Side-chain replacements in a nanobody designed against a Streptomyces CdiI domain protein

The target is a CdiI immunity protein domain-containing protein from Streptomyces.

Target sequence: MDDDRVIMARARMHLVPAVLALANPPWQRGVWLDPEVFEDLEYVIHTLFDDFCDAEHPERYLGIGLRSEEEVALLRELDRALTVAGAQAPGGFDAEMLRVEGWPEVVAVAGRLAQVMVGNDLGEILALHEARGAAEA

Starting nanobody, numbered sequentially along the chain: EVQLVESGGGLVQPGGSLTLSCAASGFTDDPYDMAWYRQAPGKKRELVAAIIGEDYESYMDSVKGRFTISRDNAKNSVYLQMNSLRAEDTAVYYCARFESHFFFLRSWGQGTLVTVSS

Computed backbone of the complex, before any changes:
Amino acid sequence: MDDDRVIMARARMHLVPAVLALANPPWQRGVWLDPEVFEDLEYVIHTLFDDFCDAEHPERYLGIGLRSEEEVALLRELDRALTVAGAQAPGGFDAEMLRVEGWPEVVAVAGRLAQVMVGNDLGEILALHEARGAAEA
Amino acid sequence: EVQLVESGGGLVQPGGSLTLSCAASGFTDDPYDMAWYRQAPGKKRELVAAIIGEDYESYMDSVKGRFTISRDNAKNSVYLQMNSLRAEDTAVYYCARFESHFFFLRSWGQGTLVTVSS
């Protein structure tokens, strides 16, 4: 049944860019702080916690938006880092949060998660390609 | 509504120790994420230590190894053990509850003053 693959692909189309944005300080400064652009920190947070995953309970999304236990564990670590950074900037998701002591850890964990997620997505693409080649032979 | 009451502040010499307590009342839900903040005169309020979820602890760099946050769920209380106190630790200390889901503070206590002076 390909319904599960479509669900995963739709989720990954939103989750991977959100994680990549968290891993990218020049993007954060250039895009999130531009009032003419809709993407900001709040949008990225809602993507991870509300719309396409629940970083507080990432195990629930294994097979839905997350491909492995490693992704689950890293997303849990990212949630902890985001929570610490948020506590250092009480008052919400604004430019102050990008400057707190805990923000470099958010960036670092997001980078590790992004690398694992992209690797797993490429592995899935390769597996699909190999299955198609075998069927056509 | 959650009410938070801090206690245990006072005057202490450099190198001394204090234990701050935060009693919470009016709970209807779990206080998953709790933190201690401090504010020195003329300075911004800053996070000192947080306890996230069941037992994950985080500390600002300047207090690591000197301060310990802990929680007693049976007493609805959070503590900050402060050792090796320095003059720069002088501040009003606030207990806070925050919602990790949205990274916002939900409520503050009234604060307890810690003065580290010879």

All structures and outcomes described here come from computational prediction, and none has been measured.

The first mutant, Leu105Val in the binder's CDR3 loop, increases predicted affinity over the starting design. The starting nanobody cannot be placed reliably on the target, whereas the mutant adopts a defined pose in which Val105 grazes target Pro90. So light a contact hardly explains the gain, although the shorter, β-branched side chain may help the loop settle. This mutant becomes the baseline, the best design so far and the one on which further replacements are made.

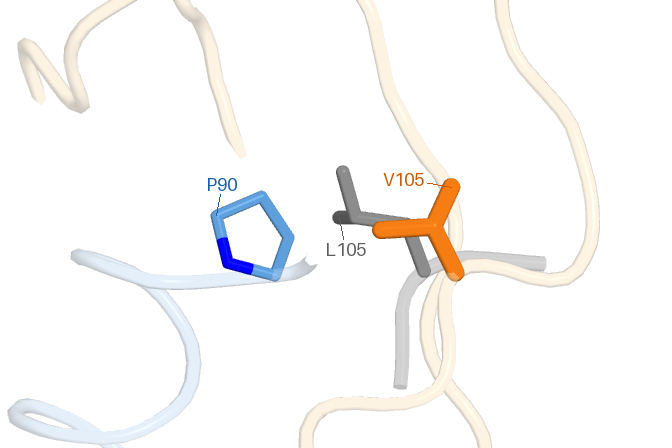
Leu105Val beside target Pro90, with the old side chain in gray, the new one in orange and the target in blue. In every panel, a dashed line is a polar contact in that particular model; the text goes by what most predictions agree on, which may be fewer bonds.

With Ile52Tyr in CDR2, predicted affinity decreases sharply. Ile52 rests against Thr83 on a target helix, and with tyrosine in its place the model finds no dependable binding arrangement. The site may favor a compact aliphatic group over a long aromatic one. The baseline keeps isoleucine.

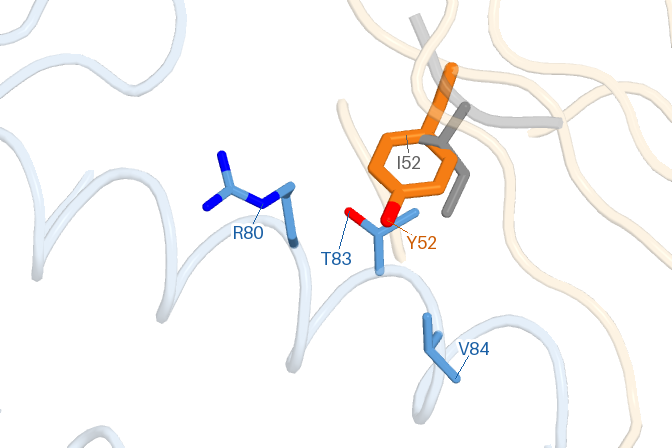
Ile52Tyr with target Arg80, Thr83 and Val84.

Phe103Met, in CDR3, decreases predicted affinity and is discarded. The phenylalanine ring lies across a largely nonpolar patch formed by target Leu82, Thr83, Gly86, Phe93 and Met97, while the mutant's position on the target is uncertain. Methionine is also hydrophobic, so that property alone appears insufficient here, and its flexible side chain may be costly to order.

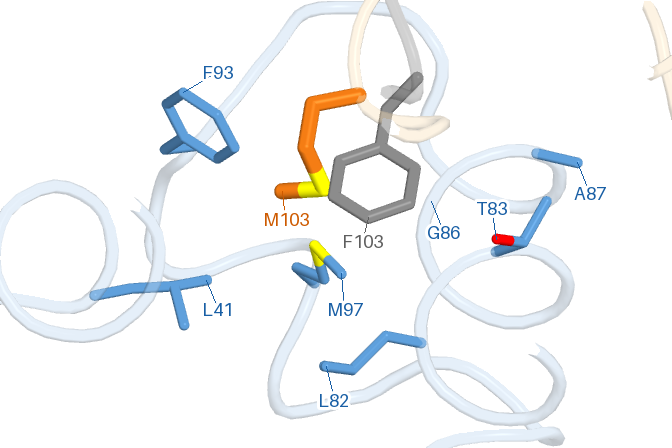
Phe103Met among target Leu41, Leu82, Thr83, Gly86, Ala87, Phe93 and Met97.

A large decrease in predicted affinity follows Ser100Tyr, also in CDR3. Ser100 only brushes target Glu56, yet the mutant loses any well-defined pose. A bulky ring may crowd the interface or distort a loop that accommodates serine easily, which suggests that a lightly engaged residue need not have room to grow. Serine stays.

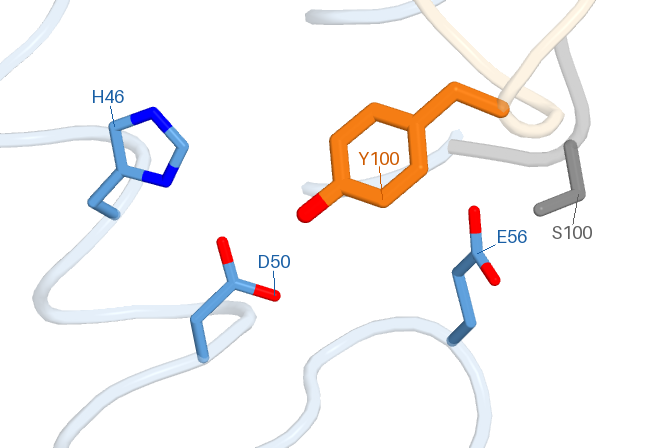
Ser100Tyr, laid onto the baseline pose, with target His46, Asp50 and Glu56.

Ile52Asn, another replacement in CDR2, greatly decreases predicted affinity. The baseline packs Ile52 against target Thr83, but the mutant yields no trustworthy complex. Asparagine is close to isoleucine in size and is polar, so excess bulk cannot account for both losses at this position. Together they suggest a need for nonpolar character and compact shape, and isoleucine is again retained.

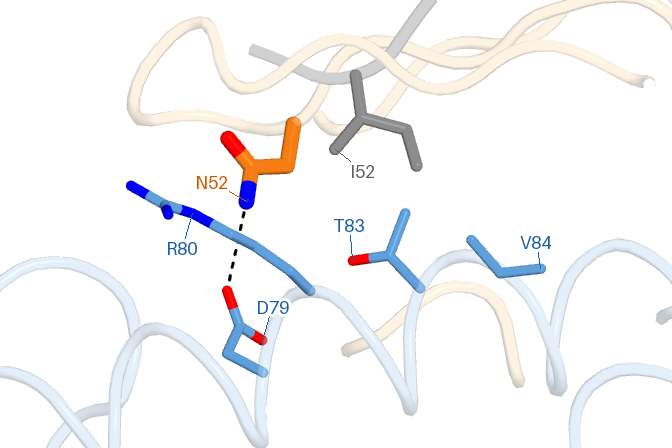
Ile52Asn with target Asp79, Arg80, Thr83 and Val84.

Predicted affinity is essentially unchanged by Phe103Gly. The ring's packing against target Leu82, Thr83, Gly86, Phe93 and Met97 gives way to glancing contacts with Thr83, Gly86 and Ala87. Meanwhile, the backbone hydrogen bond of binder His101 moves from target Glu56 to Thr83. This rearrangement may offset the lost packing, implying that loop conformation matters at least as much as side-chain size at position 103. With no clear gain, the baseline stands.

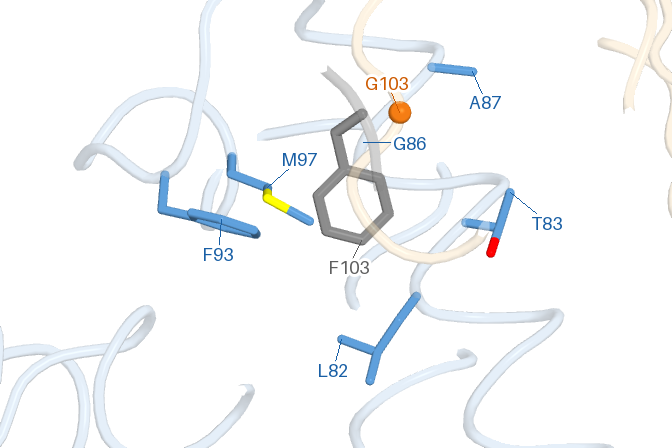
Phe103Gly with target Leu82, Thr83, Gly86, Ala87, Phe93 and Met97.

The CDR2 mutant Ser58Arg shows a steep decrease in predicted affinity and is set aside. Ser58 sits against target Val84, and with arginine the binder no longer docks convincingly. A long, positively charged side chain plausibly suits this nonpolar contact poorly, and target Arg80, a helical turn from Val84, might repel it.

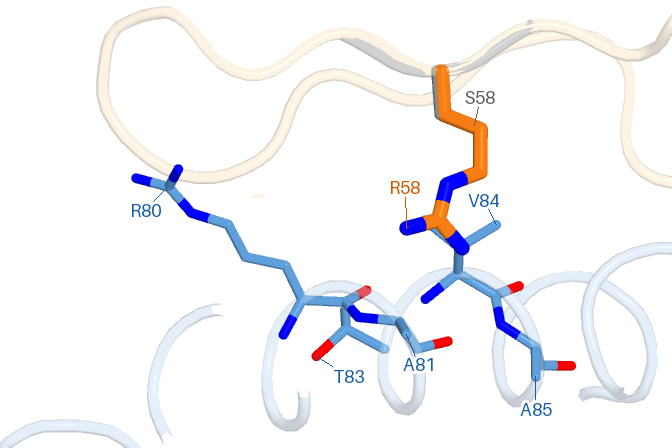
Ser58Arg, superimposed on the baseline pose, with target Arg80, Ala81, Thr83, Val84 and Ala85.

Ser58Tyr + Phe102Arg, spanning CDR2 and CDR3, increases predicted affinity. Tyr58 preserves the packing against target Val84 and adds hydrogen bonds to target Gln88 and Glu101, as befits a nonpolar ring with a polar tip. Binder Phe102 has only marginal contact with target Phe93, whereas Arg102 forms a salt bridge with target Asp50.

Neighboring residues also adjust. Binder His101 gives up its packing and backbone hydrogen bond with target Glu56 and gains a hydrogen bond to Asp79, while binder Phe103 exchanges contact with target Thr83 for Leu41. Both replacements add plausible interactions, but because they arrive together, neither can be given the credit alone. Both enter the baseline alongside Val105.

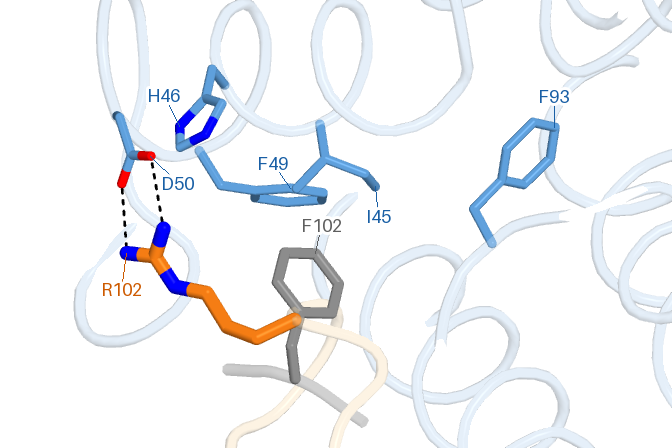
Phe102Arg with target Ile45, His46, Phe49, Asp50 and Phe93.

On this baseline, Phe103Pro increases predicted affinity and is carried forward. Phenylalanine here contacts target Leu41, Ile45, Leu82, Gly86 and Met97. Proline keeps Gly86 and Met97, lies against Gly92 and Phe93 in a target loop, and forms a hydrogen bond between its own backbone and that of Gly92. Binder His101 also gains packing against target Leu82, as does binder Arg102 against target Ile45, so the neighbors take over part of the surface that the ring vacates.

Proline's restricted backbone may hold CDR3 in a suitable shape. That reading is consistent with the glycine and methionine results, in which bulk is neither necessary nor sufficient. The gain comes despite two apparent costs: binder Asp30 approaches the like-charged target Glu56, and binder Ile52 loses contact with target Val84.

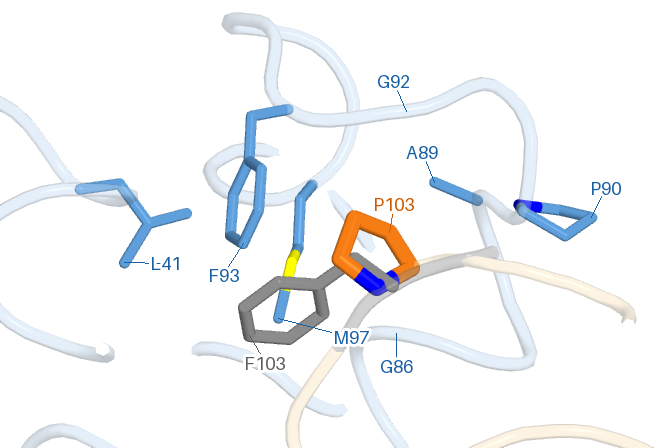
Phe103Pro with target Leu41, Gly86, Ala89, Pro90, Gly92, Phe93 and Met97.

For Glu99Lys in CDR3, predicted affinity decreases greatly. Glu99 just reaches target Thr83, and lysine makes no persistent contact with the target. Binder Arg102 loses its packing against target Ile45, although binder Ile52 regains target Val84 and binder Asp30 is no longer close to target Glu56. These mixed changes do not explain so large a loss, and the charge reversal may act indirectly through the loop. Glutamate remains in the baseline.

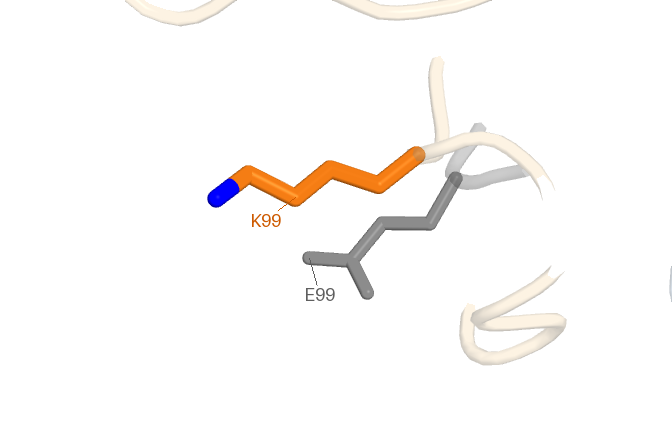
Glu99Lys, with no target residue near enough to be drawn.

Asp29Phe + Tyr56Thr, in CDR1 and CDR2, produces a large decrease in predicted affinity, and neither replacement is kept. Asp29 has no lasting target contact, whereas Tyr56 lies against target Arg80, and the double mutant cannot be positioned with confidence. Threonine may be too short to replace an aromatic face next to arginine, but a new hydrophobic ring in CDR1 could also be responsible. The two effects cannot be separated.

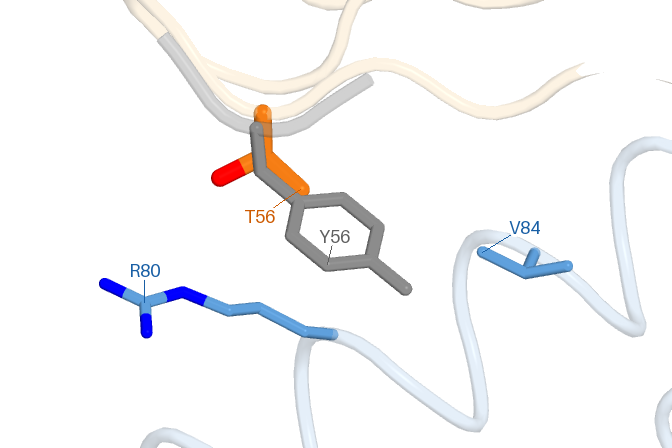
Tyr56Thr with target Arg80 and Val84.

Predicted affinity increases with Asp33Asn in CDR1, which joins the baseline. Both side chains make only faint contact with target Thr83. Elsewhere, binder Ile52 recovers its packing against target Val84, and the close approach of binder Asp30 to target Glu56 disappears. Asparagine preserves the shape of aspartate while removing its charge, so the benefit may come from reduced repulsion near an acidic target and a small adjustment in fit.

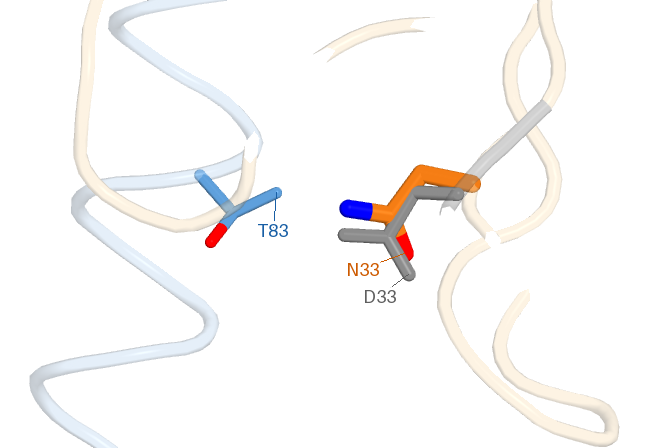
Asp33Asn beside target Thr83.

Tyr32Ser, at the adjacent CDR1 position, leaves predicted affinity about the same. Neither residue engages the target consistently, which probably explains why the ring can be removed at little cost. The replacement is not adopted.

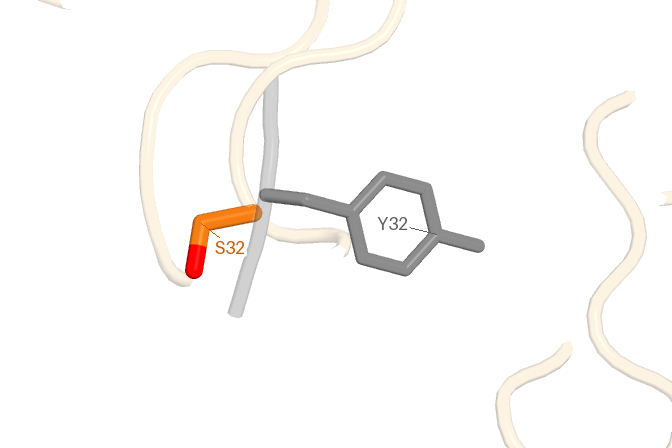
Tyr32Ser, with no target residue within drawing range.

The CDR2 mutant Glu54Asp makes no appreciable difference to predicted affinity. It shortens the side chain while preserving the charge, and neither version has a stable partner on the target. The baseline retains Glu54.

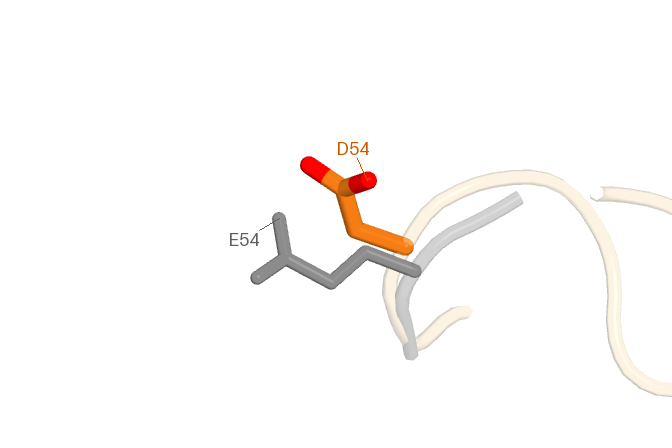
Glu54Asp, with no target residue close enough to appear.

When Glu99Lys is made on the baseline that now contains Asn33, predicted affinity decreases, though less severely than before. This time lysine, like glutamate, skims target Thr83. Binder His101 gains packing against target Asp79, but binder Arg102, Pro103 and Phe104 all lose theirs against target Phe93. In both backgrounds, therefore, lysine disturbs contacts further along CDR3, suggesting that Glu99 helps support the loop's arrangement. The replacement is not kept.

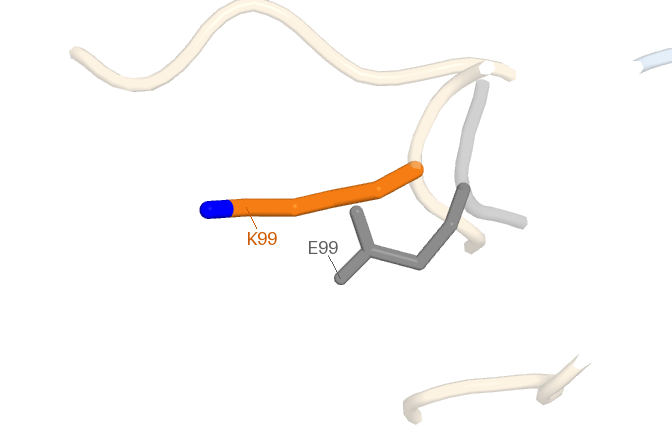
Glu99Lys in the Asn33 background, with no target residue near enough to be shown.

The best design overall is Asp33Asn + Ser58Tyr + Phe102Arg + Phe103Pro + Leu105Val. Its predicted affinity is far higher than that of the starting nanobody, and its interface is modelled with confidence.

Final sequence: EVQLVESGGGLVQPGGSLTLSCAASGFTDDPYNMAWYRQAPGKKRELVAAIIGEDYEYYMDSVKGRFTISRDNAKNSVYLQMNSLRAEDTAVYYCARFESHRPFVRSWGQGTLVTVSS

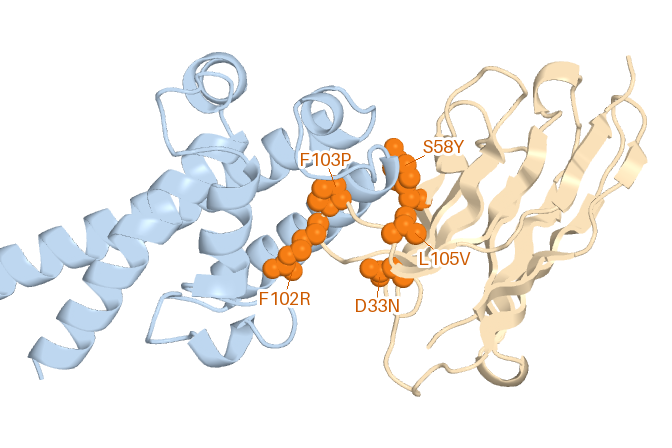
The whole final complex, with the target in pale blue, the binder in pale orange and the side chains that differ from the start as orange spheres.

Taken together, the predictions favor a binder that covers the target's helical face from Asp79 to Gln88 and the following loop through Phe93. CDR3 supplies much of this coverage. Binder His101 lies against target Phe49 and Leu82 and hydrogen bonds to Asp79 and, through its backbone, Thr83. Proline is the preferred residue among those tried at binder position 103, where it meets the backbone of target Gly92. Binder Phe104 covers target Gly92 and Phe93, and the compact Val105 rests on target Pro90. A long cationic side chain at position 102, reaching target Asp50, is favored in combination with a tyrosine at position 58 that spans target Val84, Gln88 and Glu101.

Along the helix, the favored design keeps an aliphatic Ile52 against target Thr83 and Val84 and an aromatic Tyr56 against target Arg80, with binder Phe98 over target Thr83 and Ala87. The framework contributes as well. Binder Tyr37 hydrogen bonds to the backbone of target Ala87 and contacts Pro90, while binder Leu47 and Met60 between them cover target Ala87, Gln88 and Glu101. Binder Asp61 makes a backbone hydrogen bond to target Glu101 despite their like charges. Phe98, His101, Phe104 and these framework residues are never varied, so their importance is inferred from the modelled contacts alone.

The predictions disfavor tyrosine or asparagine at binder position 52, arginine at 58, lysine at 99, tyrosine at 100, methionine at 103, and the pairing of Phe29 with Thr56. They are indifferent to the replacements tried at positions 32 and 54 and prefer a neutral amide to an acid at 33. Overall, they favor close nonpolar packing along the helix, polar groups that reach specific partners, and a CDR3 shaped to lie against target Gly92 and Phe93.